User: How does a nanobody grip a site that mixes exposed aromatic rings with acidic loops and polar side chains? The target is a CAP domain-containing protein.

Target: MNEERADHGEGQLSFDTELRDVARDHSADMAERDYFAHDDPEGNDFSDRYADAGYRCSVNGYTGGENLAQTWYDRPVETDSGTVEHDTERELADGLVDQWMNSPGHRDNLLGSQWENEGIGVYVTDDGKVYATQNFC

Starting nanobody: QVQLVESGGGLVQAGGSLRLSCAASGSILSSGFMGWYRQAPGKQRELVAAIASGGIIYYADSVKGRFTLSRDNAKNTVYLQMNSLKPEDTAVYYCNVQGPRNYWGQGTQVTVSS

The predicted pose of the binder on its target:
């Protein structure tokens, strides 16, 4: 992720294990309760999840940010650029960043100059579905 | 509120083709997994093909090369083109769309006779 920010002239983000844990919990919840959205079924968003974790975020006038993605792990899949398979954690991480960079809204979050910290949480189901959440502060 | 309307099933001879459609009513079908499952009598429901939020498509080994999943976002519709059908493809096919909640269609019967 920071390689992409550097390529676009943005500062580095610190990896934050508390943000990663928040992100992983949301990814797991989406998989366990079978939904894909920023808001959980009760209407809680990332700021509610930060508060539940005791994580305080106030940076350059923002209270946080969130990107979501889905992909496949350990299965051949069809993409715009052909058939690929994410067989390793590195290949999975690279694929998620590429997906966010190719989506204007997600790319804007990822490249935001307002952020100082980030965490990425991933959950992989038994059938190879991947849910990923990236949280910023 | 989302409703899924499936169509395109029916009876076809082996080697034939069918095109399944799943039209979603409502405006909130955004970007989660969308696809098709099938269930033959006495068997567990199995994933046939699904497209993930980024447009990445998975096909089950049993249908790869014969079935093509596609999406028309303007119509909120997902399609399954089923070619070279085999008797083993006989099942009820269910559309599944993931968004703020998980949505299932009522199912459409596909019967492939030899």
């Amino acid at each position: 992720m920071n390689e992409e920010r550097a390529d676009h002239g943005e500062g580095q983000l610190s990896f934050d294990t508390e943000l990663r844990d928040v992100a992983r919990d949301h990814s797991a919840d989406m998989a366990e309760r079978d939904y894909f959205a920023h808001d959980d079924p009760e209407g809680n968003d990332f700021s509610d999840r930060y508060a539940d974790a005791g994580y305080r975020c106030s940076v350059n006038g923002y209270t946080g940010g969130e990107n979501l993605a889905q992909t496949w792990y350990d299965r051949p899949v069809e993409t715009d650029s052909g058939t690929v398979e994410h067989d390793t954690e590195r290949e999975l991480a690279d694929g998620l960043v590429d997906q966010w960079m190719n989506s204007p809204g997600h790319r804007d979050n990822l490249l935001g100059s307002q952020w100082e910290n980030e965490g990425i949480g991933v959950y992989v189901t038994d059938d190879g579905k991947v849910y990923a959440t990236q949280n910023f502060c | 509120q989302v409703q899924l309307v499936e169509s395109g099933g029916g009876l076809v001879q082996a080697g034939g083709s069918l095109r399944l459609s799943c039209a979603a009513s409502g405006s909130i079908l955004s970007s989660g997994f969308m696809g098709w499952y099938r269930q033959a009598p006495g068997k567990q429901r199995e994933l046939v093909a699904a497209i993930a939020s980024g447009g990445i498509i998975y096909y089950a080994d049993s249908v790869k090369g014969r079935f093509t999943l596609s999406r028309d976002n303007a119509k909120n519709t997902v399609y399954l083109q089923m070619n070279s059908l085999k008797p083993e493809d006989t099942a009820v096919y269910y559309c599944n769309v993931q968004g703020p909640r998980n949505y299932w269609g009522q199912g459409t019967q596909v019967t492939v006779s030899s």

Advisor: It has to cover the rings while giving buried polar groups hydrogen-bond partners. Here CDR1 and CDR2 meet the target's strand at Q70 and W72, while CDR3 meets its D34 to F36 loop. Numbering is sequential along each chain. All structures and effects described are computed predictions, plausible but untested.

User: What does the binder trial G32->S + F33->Y + A52->D + I56->V do?

Advisor: Predicted affinity falls sharply, with no reliable placement. In the parent, F33 in CDR1 and A52 and I56 in CDR2 all lie against target W72. Burying an aspartate there may be costly.

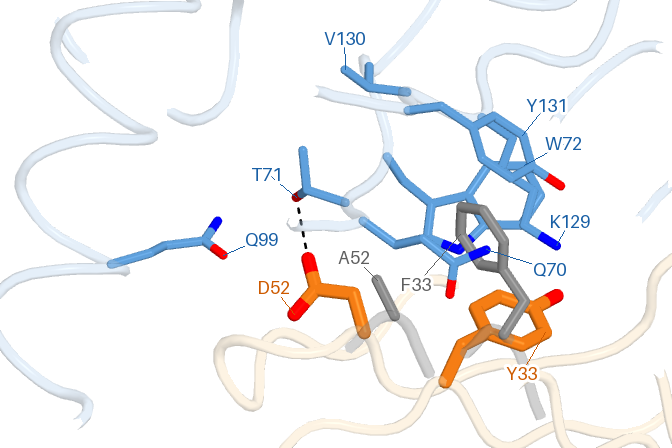
F33->Y and A52->D near target Q70 and W72, with old side chains gray, new ones orange and target residues blue. In every panel, a dashed line is a polar contact in that particular model; the discussion ignores those that don't recur across predictions.

User: And S31->D + I57->R + Y58->L?

Advisor: Predicted affinity holds about steady. In CDR2, R57 gains a salt bridge to target D80 and backbone bonds to E78 and T79, while L58 still covers W72. Losses elsewhere, including binder Y37's bond to target K129, may offset this.

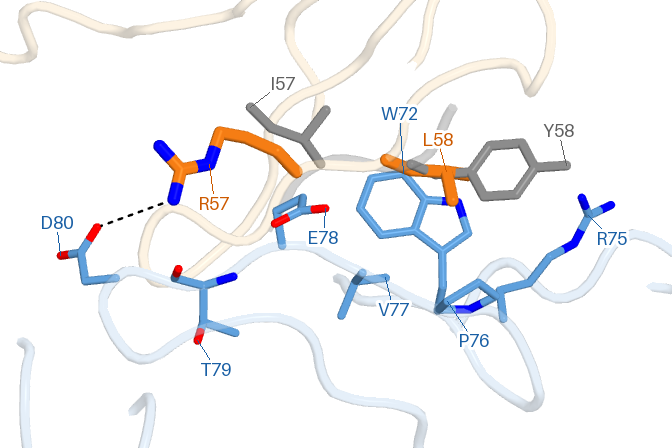
I57->R and Y58->L beside target W72 and E78 to D80.

User: What about G54->A + I57->L + G99->L?

Advisor: This is expected to hurt badly, and no dependable complex emerges. The parent's G99, in CDR3, pairs backbone to backbone with target F36, where a side chain might not fit.

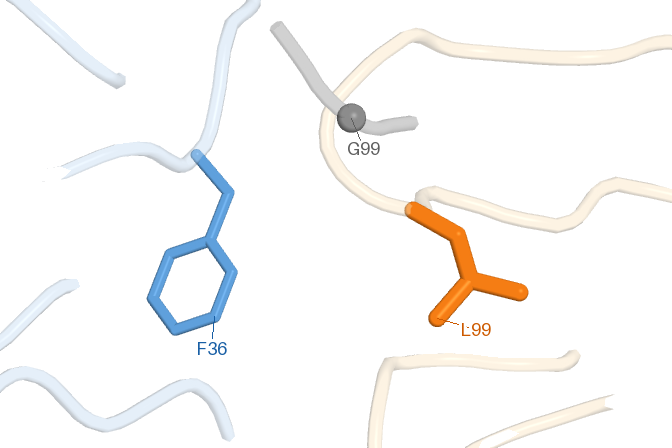
G99->L beside target F36.

User: G32->S + A52->P + G54->V + G99->D?

Advisor: Predicted affinity drops steeply, leaving the docking uncertain. Binder A52 sat against target Q70, T71 and W72, and proline could distort CDR2. Replacing three glycines also restricts the backbone.

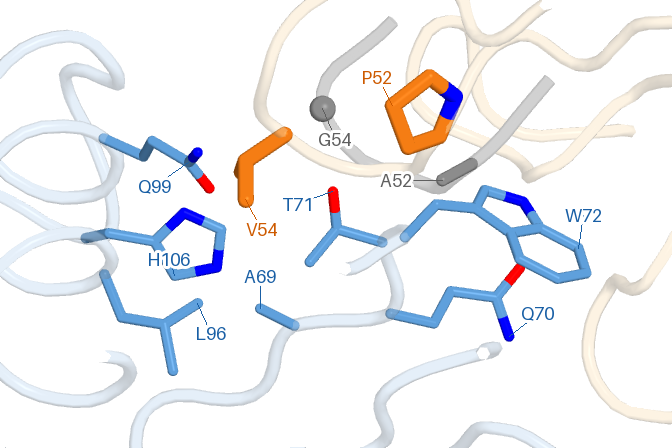
G54->V and A52->P near target Q70, W72 and Q99.

User: How does F33->G + I57->R + Y58->F + Q98->E fare?

Advisor: It is expected to hurt. Glycine gives up F33's packing on target Q70, W72, K129 and Y131. In CDR3, E98 gains a salt bridge to target K129 but sits near D34, probably turning a former hydrogen-bond partner into a source of repulsion.

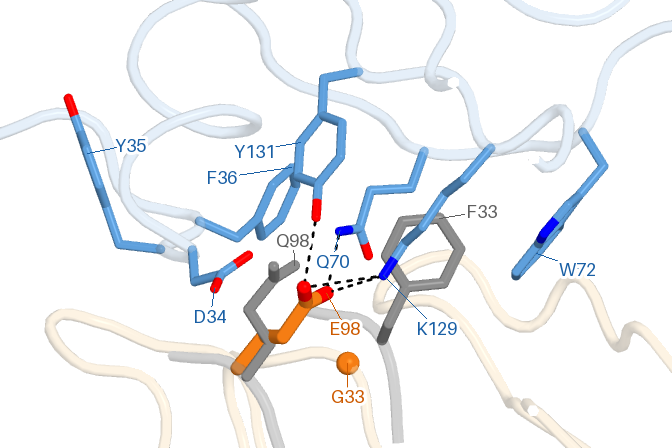
Q98->E and F33->G among target D34, Q70, K129 and Y131.

User: And I56->N + I57->F + Y58->E + Q98->M?

Advisor: Predicted affinity falls a long way, without a trustworthy arrangement. Methionine cannot reproduce Q98's hydrogen bonds to target D34, Q70 and Y131, and N56 and E58 offer W72 poorer nonpolar cover.

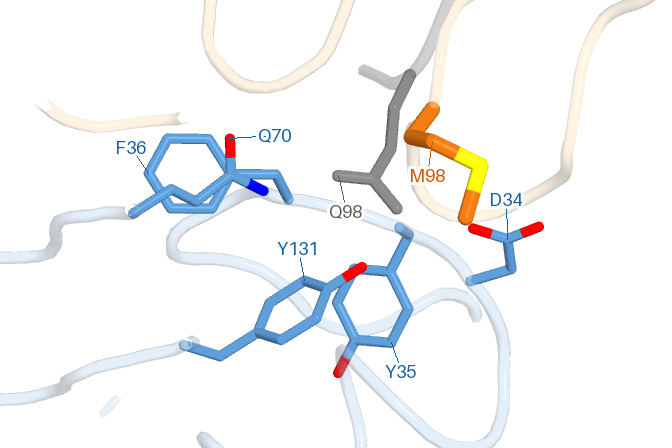
Q98->M, laid onto the parent's pose, near target D34, Q70 and Y131.

User: I28->L + I56->L + Y58->T + Q98->N?

Advisor: These are expected to hurt greatly, and the binder's position is unresolved. Asparagine keeps Q98's amide but may fall short of its partners, while the mutations at 56 and 58 reshape the surface facing target W72.

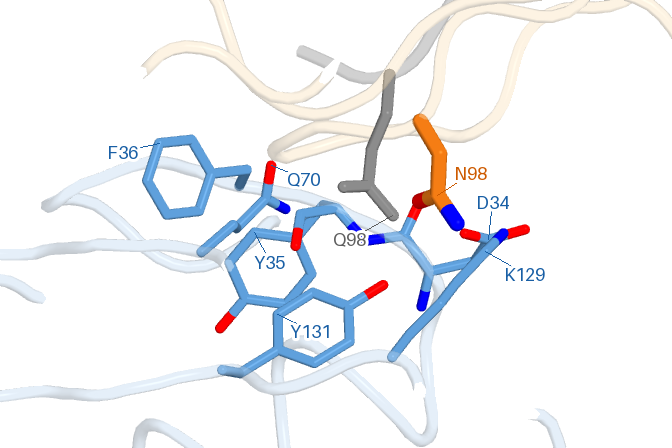
Q98->N, laid onto the parent's pose, near target D34, Q70 and Y131.

User: What happens with F33->T + Q98->E?

Advisor: Predicted affinity plunges, with no credible binding geometry. The binder loses the ring that lay on target W72 and again brings an acid toward D34. Their separate effects are unknown.

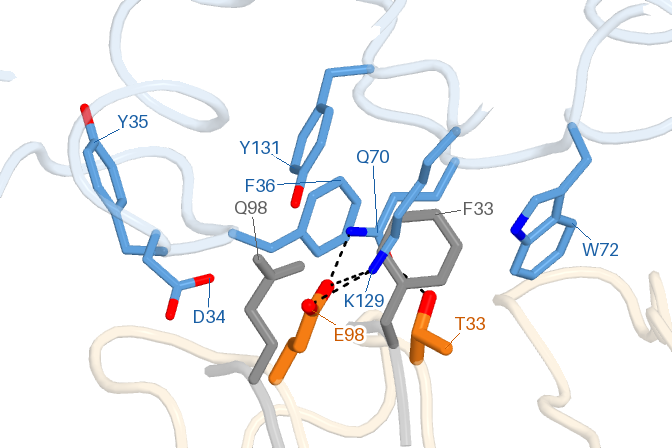
Q98->E and F33->T near target D34, W72 and K129.

User: S53->I + G99->A?

Advisor: The pair is expected to hurt severely, and no clear complex forms in the model. Isoleucine removes the CDR2 hydroxyl that could bond to target Q70's backbone, and alanine may disturb the pairing with F36.

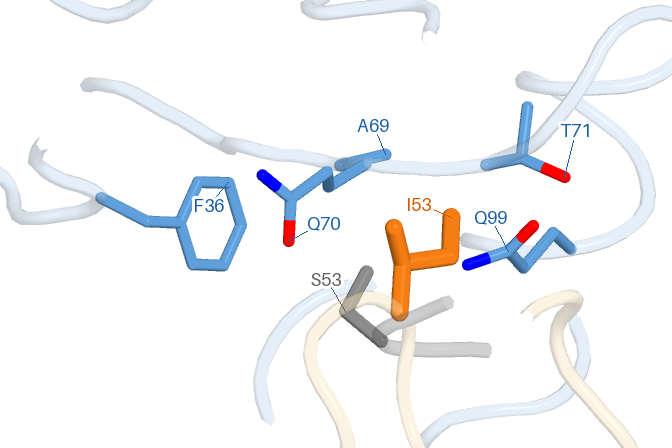
S53->I near target F36, A69 and Q70.

User: And G55->N + I57->R + P100->S?

Advisor: Predicted affinity rises, and this becomes the parent. N55, replacing a CDR2 glycine without steady contacts, hydrogen-bonds to target D80. R57 forms salt bridges with E78 and D80 and bonds to that loop's backbone. S100 in CDR3 remains peripheral. Engaging the acidic loop probably helps, though R57 brought no net gain in earlier combinations.

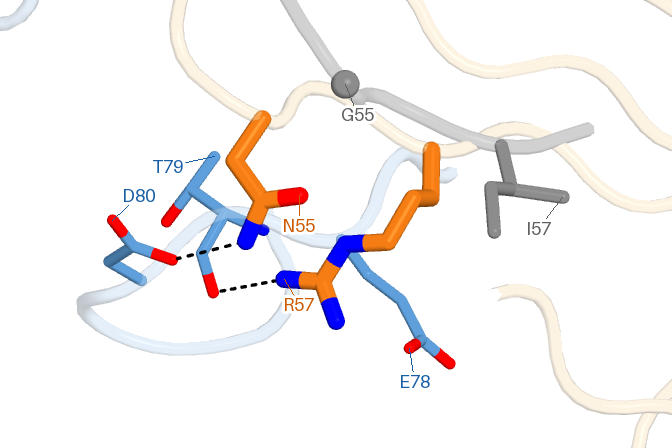
I57->R and G55->N beside target E78, T79 and D80.

User: What of N55->K + Y59->G + S100->Y + N102->T?

Advisor: Predicted affinity falls heavily, with no settled placement. These replace N55's amide at target D80, Y59's ring on E78 and the CDR3 amide bonded to D34, so no single cause stands out.

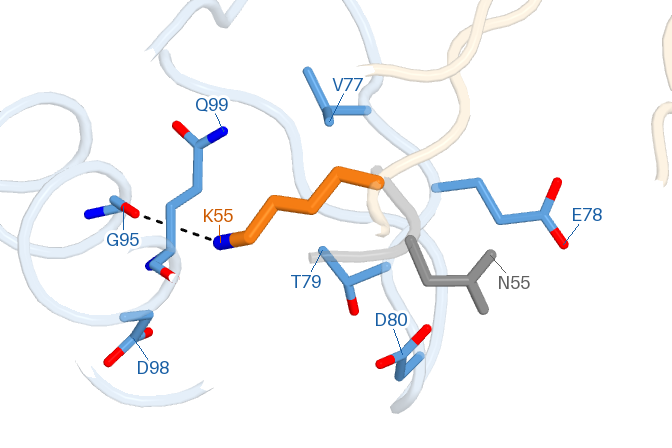
N55->K near target E78 to D80.

User: A52->G + G54->I + Y58->V + Y59->D?

Advisor: This is expected to hurt a great deal. The binder shifts, losing position 52's contact with target Q70, 58's with R75 and 59's with E78. I54 reaches target Q99 and N102, apparently too little compensation.

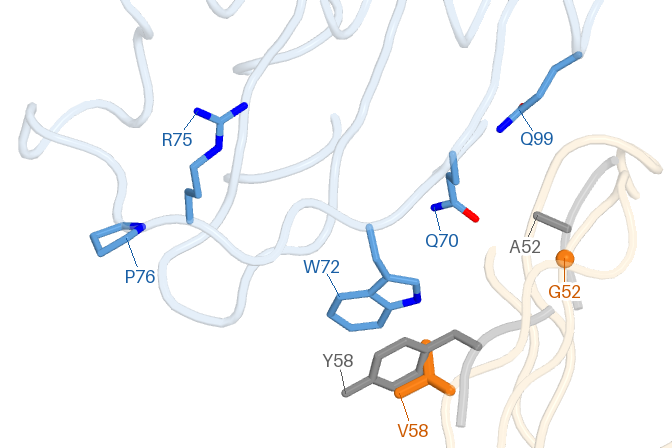
Y58->V and A52->G near target Q70, W72 and R75.

User: S53->R + N55->D + R57->K + N102->K?

Advisor: Predicted affinity drops sharply, and the docking is unreliable. D55 would face target D80 with like charge, and K57 has fewer hydrogen-bond donors than arginine for that loop.

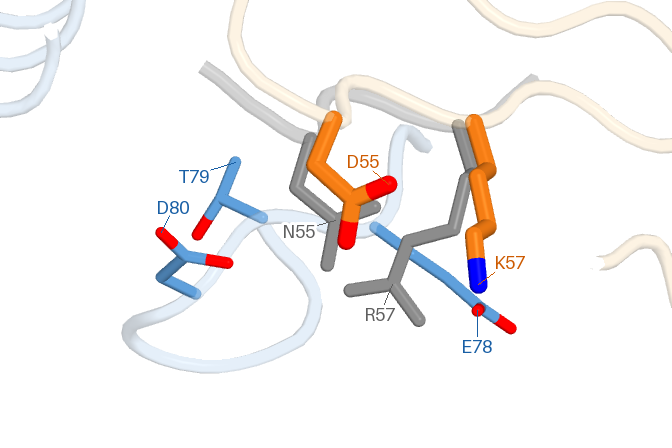
R57->K and N55->D beside target E78 to D80.

User: How about Y58->I + G99->I?

Advisor: They are expected to hurt badly, leaving no convincing complex. Y58 lay on target W72 and R75, but every trial replacing binder G99 has lost its placement, which casts suspicion on that mutation.

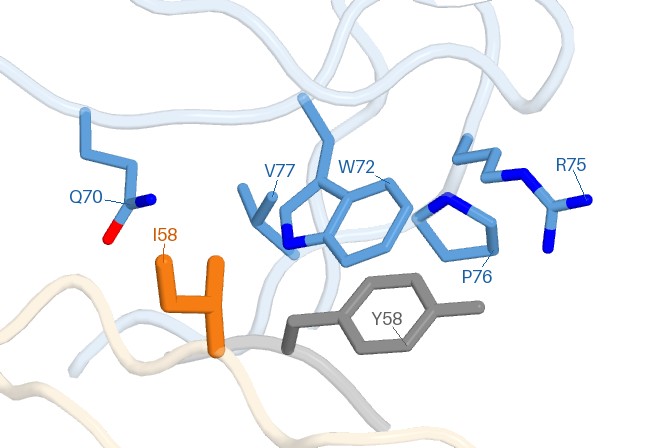
Y58->I near target W72 and R75.

User: N55->R + Y59->W + S100->Y + N102->R?

Advisor: Predicted affinity falls. R55 forms a salt bridge with target D80, but R57 loses its own, along with its bond to T79. Binder R102 pairs with target D34 yet approaches the positive K129. The added charges seem to compete with existing ones.

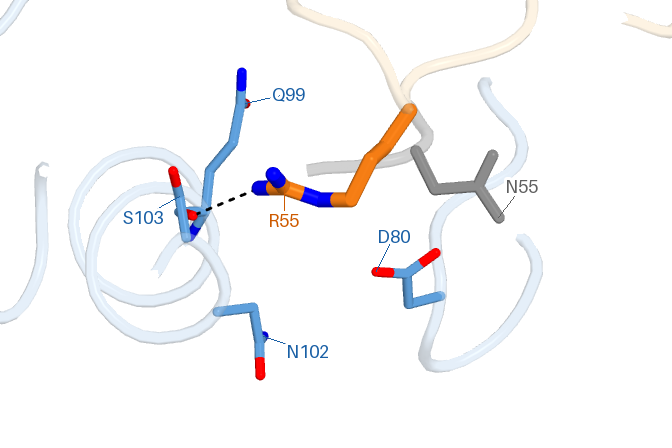
N55->R near target D80, Q99 and N102.

User: And S31->D + F33->T?

Advisor: This is expected to help, and both carry into the parent. In CDR1, D31 bonds to target H106, where serine had no steady contact. T33 trades the ring's packing for a hydrogen bond to Q70. Since T33 is workable here, its earlier setback may reflect Q98->E or the different parent.

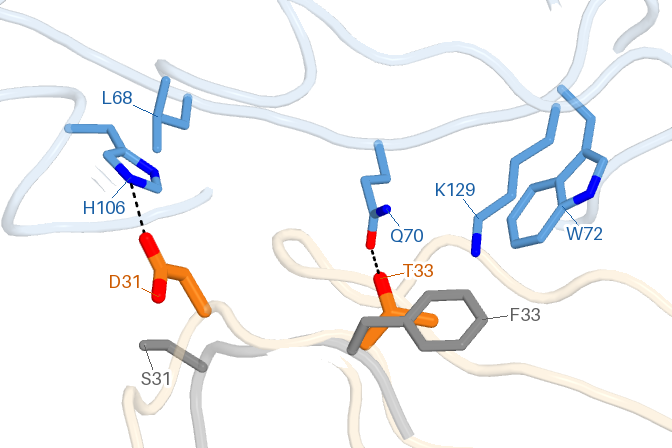
F33->T and S31->D near target Q70, W72 and H106.

User: A50->N + S53->I + G54->A + Y58->L?

Advisor: Predicted affinity rises, and all four are kept. I53 gives up serine's side-chain bond to target Q99 but keeps the backbone bond and rests against A69 and Q99. A54 contacts target Q99 and N102, N50 and L58 keep W72 covered, and T33 settles against W72 too. A closer fit plausibly explains the gain, though no mutation is isolated.

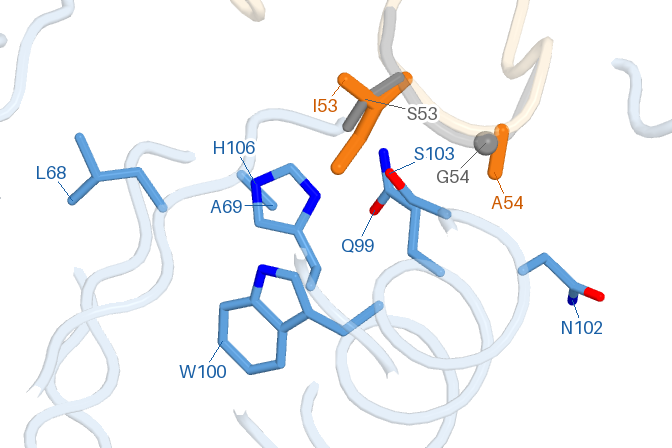
S53->I and G54->A near target A69, Q99 and N102.

User: Which design is best overall?

Advisor: That one, with predicted affinity far above the start and a confidently modelled interface: QVQLVESGGGLVQAGGSLRLSCAASGSILSDGTMGWYRQAPGKQRELVANIAIANIRLYADSVKGRFTLSRDNAKNTVYLQMNSLKPEDTAVYYCNVQGSRNYWGQGTQVTVSS

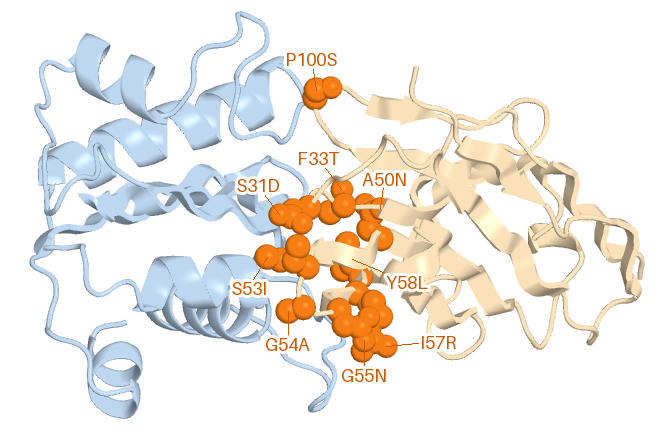
The final complex, with the target pale blue, the binder pale orange and side chains differing from the start as orange spheres.

User: So what does this target want from a binder?

Advisor: The predictions favor a snug cover for target W72, with small A52 and nonpolar I56 and L58, while position 33 can be as compact as threonine. They favor N55 and R57 at the acidic E78 to D80 loop, Y59 against E78, I53 and A54 against the Q99 helix, and D31 beside H106.

In CDR3 they favor a full-length neutral amide, Q98, linking target D34, Q70, K129 and Y131, with G99 pairing with F36 and binder N102 bonding to D34.

They disfavor any side chain at binder 99, acids at 55 or 98, replacing A52 or I56, and extra positive charge at 55 or 102. Mutations always came in groups, so each preference is an inference.